Designing a Minibinder Against a Class 3 Adenylate Cyclase

The target was a class 3 adenylate cyclase from Peptostreptococcaceae, possibly a single domain of it.

Target: MNMQKYDKDKPRLVNSIVCAIDTLGFSQMISNSCESGYGDKLLREINYLINKNKQCIIPNKYSQGKIKIFTDNMVVAYPIKGDGEEELDEILQNVSEYQFNLALEGLFVRGGVSVGDFYINEDHK

Starting binder: SILDKLKDGTIFIYPKLEGDNEKSILYRFENGILKAVYSSIRKTSKKPSEFEKADKVYDEMLKKYYPNYEIQ

This is the structural model for those sequences.
């Protein structure tokens, strides 16, 4: 019986693999564009590209993984069952696909992975 | 375990073409020293030209934002 999950009704810290992802150089690109008066347009273009390509990083609906998405970053987390190899493999595959798709659009994303007690609650409607 | 080695590093994920497969590699560093390498391999439907384009973007961005970055 596997009880490792992010429970919305009974929040508690869960031992997790957590991946944080951001778009490298985002703040500098926006700052430079604002000096030329095009900052809002660039922001909307980047937001469009992220939304267009984010599907591959969203955890499978049958998994216990959860995601939160912000303007220039996102956090993906999986409760660990056993030694965590399956969760790490899924993160690596999905993040690599996301990085690749954004690279084809001219955006570089980077990420870090850590293990520890964590809680995440998706607030998606 | 592998999980104990993930706690302290900056990790870069970089997809590479290897034959009919793509290989994603995760590097874990502690104090600038490479301590672990993890990989995931799967069959790819991407074209070599797409990998060449992605590699160019990665190289340009790494040079721009991590000029002292080195992977061995």
């Amino acid at each position: 019986m596997n009880m490792q999950k992010y429970d919305k009704d009974k929040p508690r810290l869960v031992n997790s693999i957590v991946c944080a992802i951001d778009t490298l150089g985002f703040s500098q690109m926006i700052s430079n564009s604002c000096e030329s008066g095009y900052g809002d347009k660039l922001l909307r273009e980047i937001n469009y590209l992220i939304n267009k390509n984010k599907q591959c990083i969203i955890p499978n609906k049958y998994s216990q993984g959860k995601i939160k998405i912000f303007t220039d970053n996102m956090v993906v987390a999986y409760p660990i069952k056993g030694d965590g190899e399956e969760e790490l493999d899924e993160i690596l595959q999905n993040v690599s696909e996301y990085q690749f798709n954004l690279a084809l659009e001219g955006l570089f994303v980077r990420g870090g992975v850590s293990v520890g007690d964590f809680y995440i609650n998706e607030d998606h409607k | 375990s592998i999980l104990d080695k993930l706690k302290d590093g900056t990790i870069f994920i970089y997809p590479k073409l290897e034959g009919d497969n793509e290989k994603s590699i995760l590097y874990r560093f502690e104090n600038g020293i490479l301590k672990a390498v993890y990989s995931s391999i799967r069959k790819t439907s991407k074209k070599p030209s797409e990998f060449e384009k992605a590699d160019k973007v990665y190289d340009e961005m790494l040079k721009k934002y991590y000029p002292n970055y080195e992977i061995q």

All structures and binding outcomes were computed, and none was checked by measurement.

With F12Y/E22L/L26F/K46E included, the binder was predicted to underperform the running best, here the starting design. No reliable bound structure emerged. Binder L26 had lain against target L92 and V113, and K46 had formed a salt bridge with target E97. Reversing that charge may have hurt, but the changes were not tested separately.

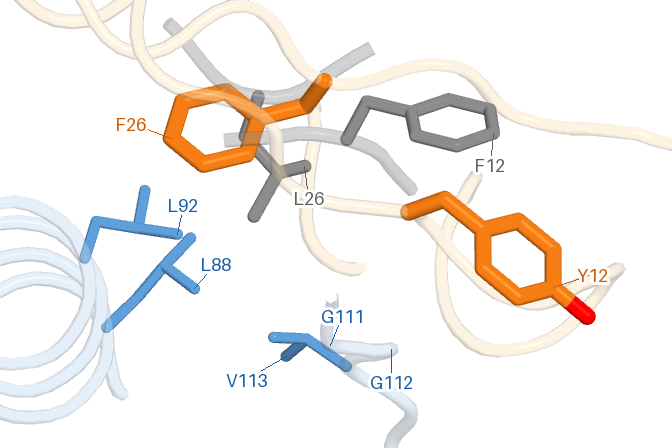
F12Y and L26F near target L92, G111 and V113, with old side chains gray, new ones orange and target residues blue. Here and below, any dashes link polar atoms that lie close in one sampled model; the text follows the consensus of the predictions, so the two can differ.

Judged against the running best, the S40A variant's predicted hold was neither firmer nor looser. Alanine gave up the serine's hydrogen bonds to target D89 and Q93, suggesting that they added little. Serine stayed.

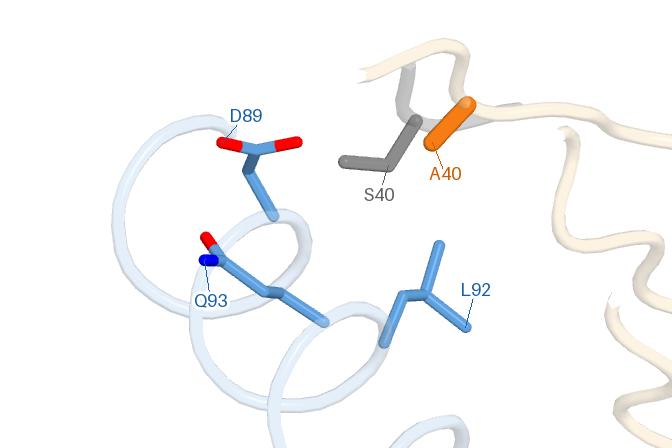
S40A with target D89, L92 and Q93.

Introducing P15K brought a large improvement in predicted binding. Proline had rested against target S96 and F100. Lysine kept those contacts and added a hydrogen bond to S96 and a salt bridge to E97, while binder R42 switched from E97 to target D89. A long, positive side chain probably suited this meeting of aromatic and acidic surface. This became the running best.

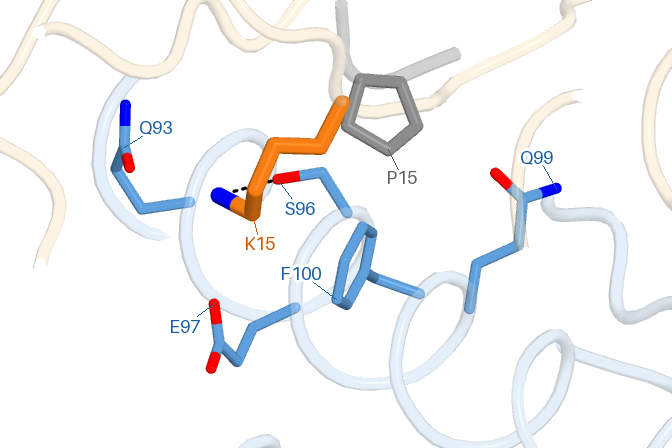
P15K with target S96, E97 and F100.

The Y38L variant's modelled binding fell below the running best. Tyrosine on the binder's third strand had covered target L88 and L92, whereas leucine reached only L88. The shorter side chain probably covered too little of the target helix, and it was dropped.

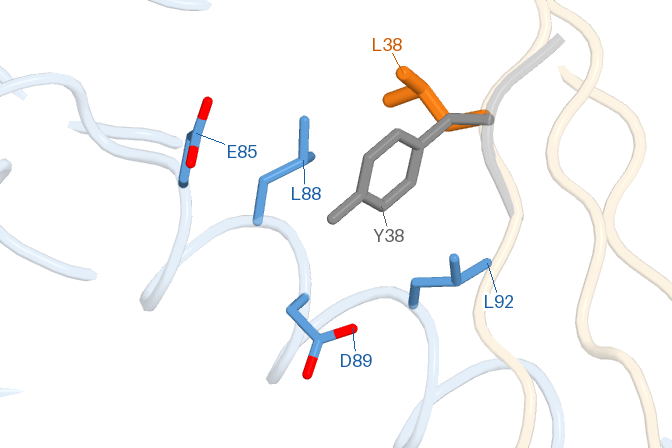
Y38L with target L88 and L92.

S24T weakened predicted affinity and was set aside. Threonine still touched target L92 but lost the serine's hydrogen bond to S96, perhaps because its extra methyl group turned the hydroxyl away. New contacts from binder I13 and L26 to L92 did not compensate.

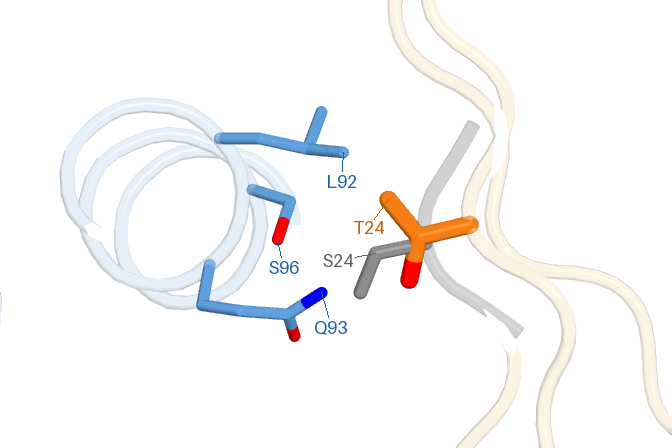
S24T with target L92 and S96.

With I11V/S24E/A54L/Y58R included, the binder was expected to trail the running best by a wide margin. V11 gained a backbone hydrogen bond to target G111, and L54 reached target A103. However, E24 lacked the hydrogen bond to S96, and R58 kept only target F108 of the tyrosine's partners, losing Q99 and A103. Binder R42 also lost its salt bridge. These losses plausibly outweighed the gains, and nothing was kept.

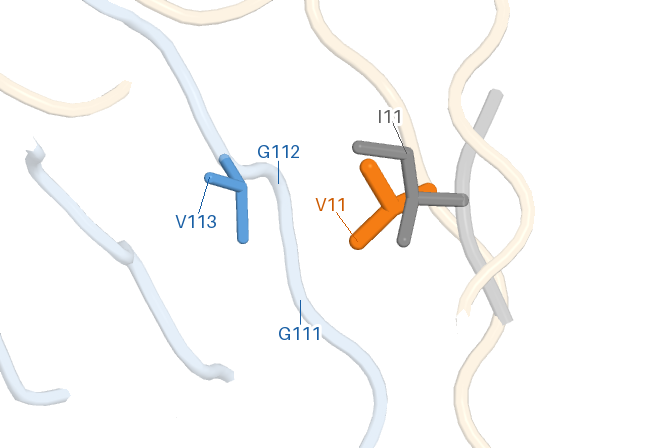
I11V with target G111, G112 and V113.

Against the running best, the I2L/S39E/F51I/Y58H variant's computed hold was far looser, and it could not be placed reliably on the target. On the binder's second helix, F51 had contacted target F100, and Y58 had spanned Q99, A103 and F108. Shrinking both may have weakened this hydrophobic patch, though the other changes could share the blame.

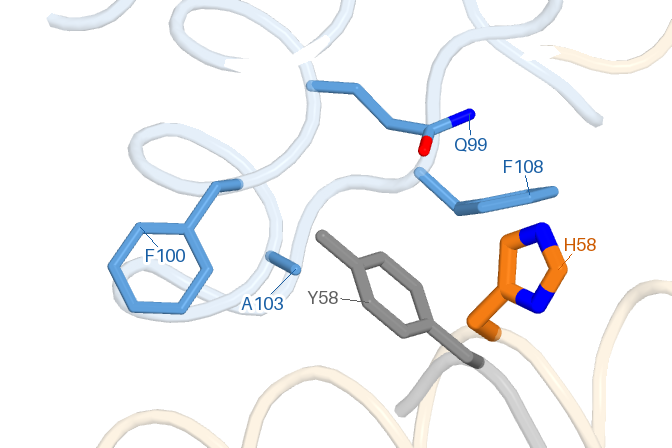
Y58H with target Q99, A103 and F108.

Introducing Y38I/S39I/R42Q/E50F produced a steep decline in predicted binding and left the binding mode uncertain. The changes removed the tyrosine covering target L88 and L92, the arginine paired with D89, and the glutamate lying across F100 and L104. No single cause could be identified, and the P15K design remained the running best.

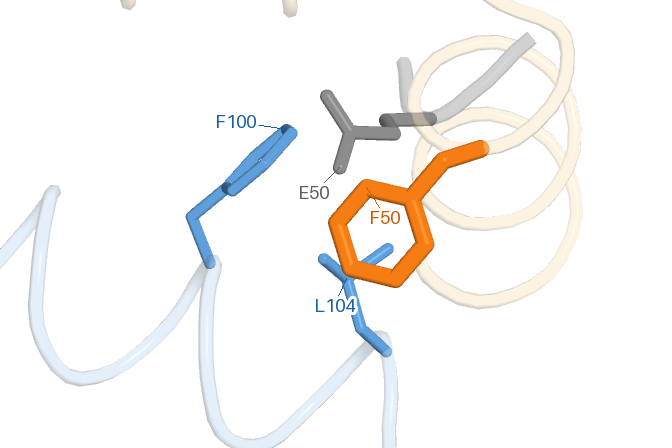
E50F laid onto the earlier design's pose, with target F100 and L104.

The I11V/Y14I/E50K/E70K variant outperformed the running best in predicted binding and replaced it. V11 again formed a backbone hydrogen bond with G111 on a target strand, and binder F12 now lay against R110. K50 kept the glutamate's contacts with target F100 and L104, position 14 still only grazed the target, and position 70 made no lasting contact. Closer strand pairing or added positive charge might explain the gain, but neither was isolated.

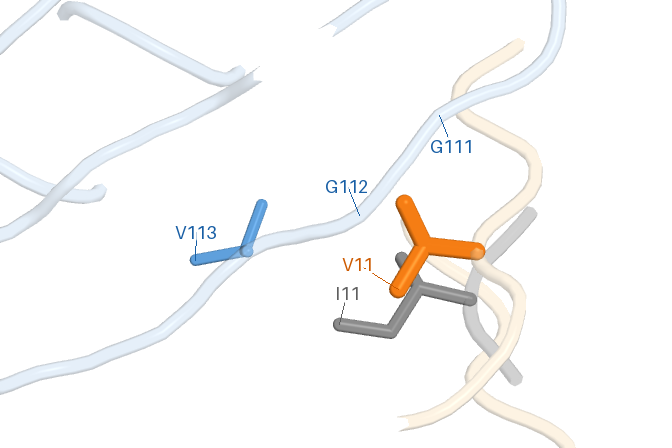
I11V with target G111, G112 and V113.

I13M/Y38R improved predicted affinity, and both changes were carried forward. Flexible methionine kept the isoleucine's contacts with target L92, V95 and S96 and also reached I91. Arginine gave up L92 but kept L88 and formed salt bridges with target E85 and D89, which leucine at this position could not have done. Binder L3 lost contact with a target loop. Both changes looked chemically suitable, and their shares of the gain remained unknown.

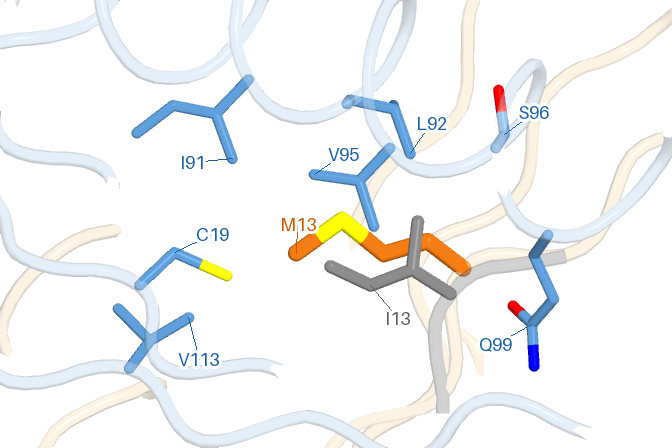
I13M with target I91, L92, V95 and S96.

With S24P/K50L included, the binder was predicted to fall far short of the running best, and no dependable complex was obtained. Proline removed the hydroxyl that bonded to target S96 and, lacking a backbone NH, may have disturbed the binder's second strand. Leucine replaced the lysine beside target F100 and L104. Either could have been responsible, and neither was kept.

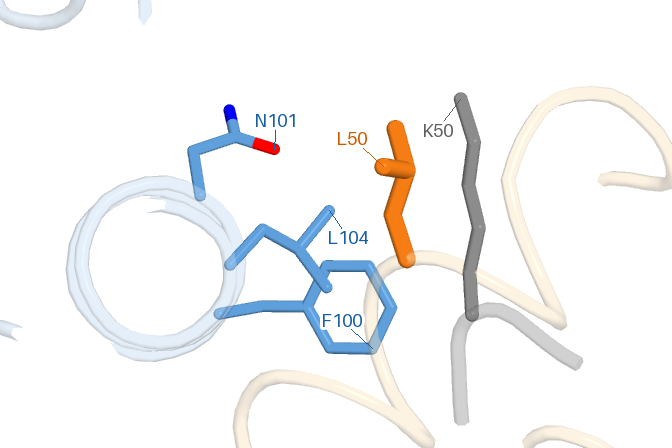
K50L laid onto the earlier design's pose, with target F100 and L104.

Compared with the running best, the M61L variant's modelled hold was far looser, with no trustworthy placement on the target. Methionine had rested against target F108. Leucine is also hydrophobic, so the size of the loss suggested that shape mattered, with an unbranched chain fitting where a branched one did not. Methionine stayed.

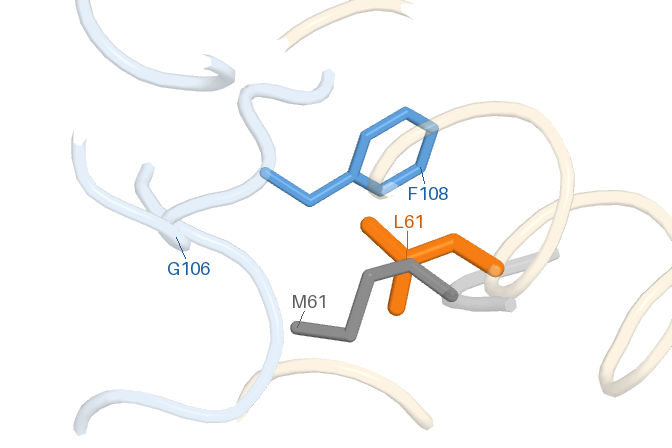
M61L laid onto the earlier design's pose, with target G106 and F108.

Introducing A54M led to a decline in predicted binding. Alanine had touched target F100, and methionine also reached A103 and L104, but binder T10 and F12 lost contact with target R110. The extra bulk may have shifted the binder away from the target strand, a reading compatible with the earlier design containing A54L. Alanine was retained.

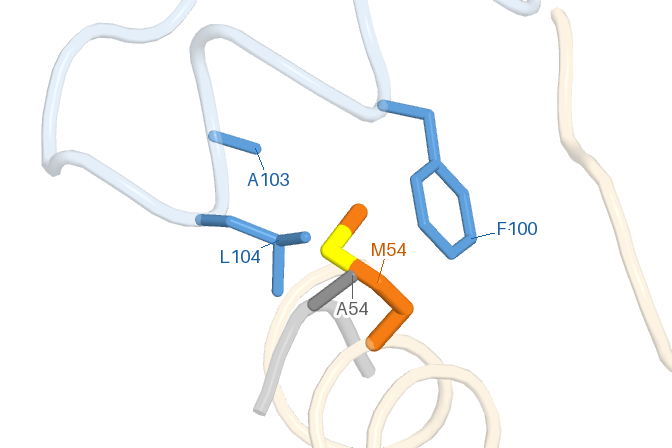
A54M with target F100, A103 and L104.

The F51E variant's computed binding was far below the running best, and its position on the target was unresolved. The change replaced an aromatic partner of target F100 with a negative charge on a face that also carries acidic E97. Lost hydrophobic contact, perhaps with repulsion, was the likely cause, and the change was discarded.

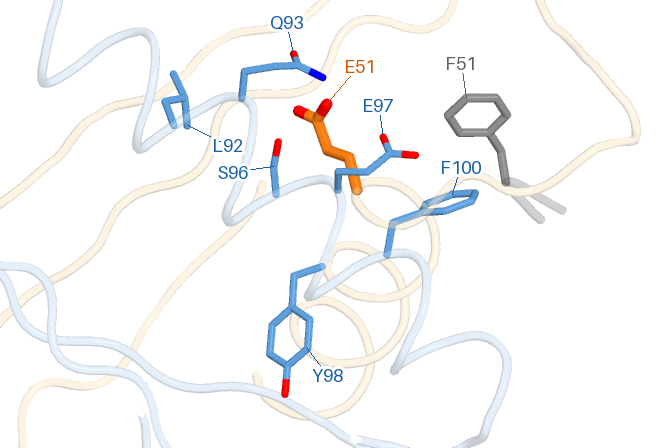
F51E laid onto the earlier design's pose, with target E97 and F100.

F12D sharply weakened predicted affinity and yielded no credible bound arrangement. Phenylalanine had lain against target F108 and R110. Although aspartate might seem a natural partner for arginine, the position apparently needed the ring's broad nonpolar surface, so phenylalanine stayed.

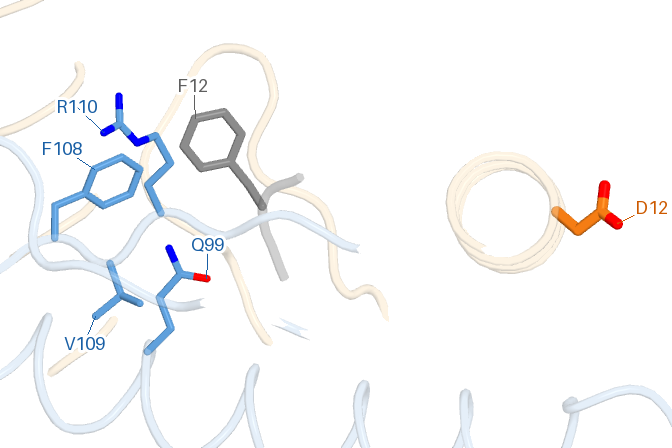
F12D laid onto the earlier design's pose, with target F108 and R110.

With L62F included, the binder was predicted to track the running best closely. Both side chains contacted target F108, so the larger ring seemed to be tolerated without adding anything. Leucine was kept.

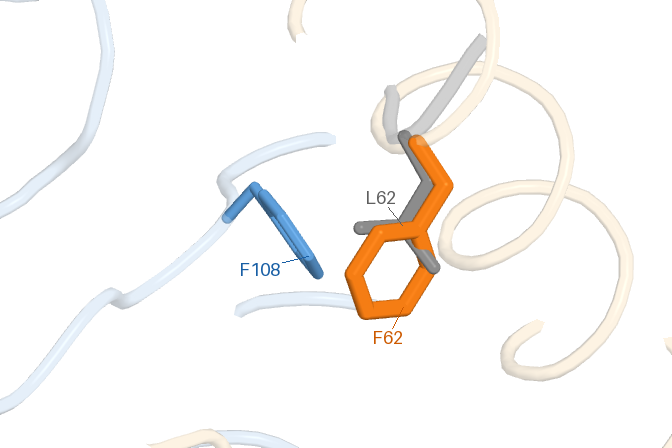
L62F with target F108.

The best design overall carried I11V/I13M/Y14I/P15K/Y38R/E50K/E70K. It was predicted to bind far better than the starting binder, and its interface was modelled with confidence.

Final binder: SILDKLKDGTVFMIKKLEGDNEKSILYRFENGILKAVRSSIRKTSKKPSKFEKADKVYDEMLKKYYPNYKIQ

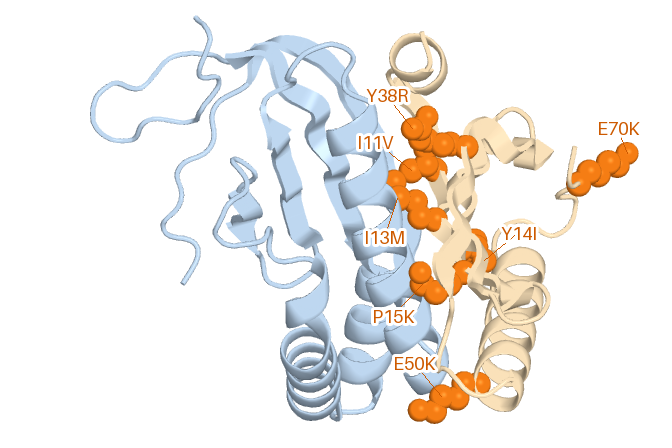
The whole final complex, with the target pale blue, the binder pale orange and side chains that differ from the start as orange spheres.

The predictions favored a binder that covered the target's hydrophobic surface and met its acidic helix residues with long, positive side chains. Binder K15 near target E97 had the clearest support, with K46 sharing that partner and R38 pairing with E85 and D89. The hydrophobic contacts favored aromatic F51 against target F100, aromatic F12 and flexible M61 against F108, and a small residue at binder position 54. Y58 spanning target Q99, A103 and F108, M13 reaching I91, and V11 pairing with G111 also belonged to the favored interface, though they were never tested alone. Binder position 24 preferred serine, bonded to target S96, while positions 40 and 62 tolerated the substitutions tried.

The predictions argued against acidic replacements for binder F12 or F51, leucine at 38 or 61, threonine at 24 and extra bulk at 54.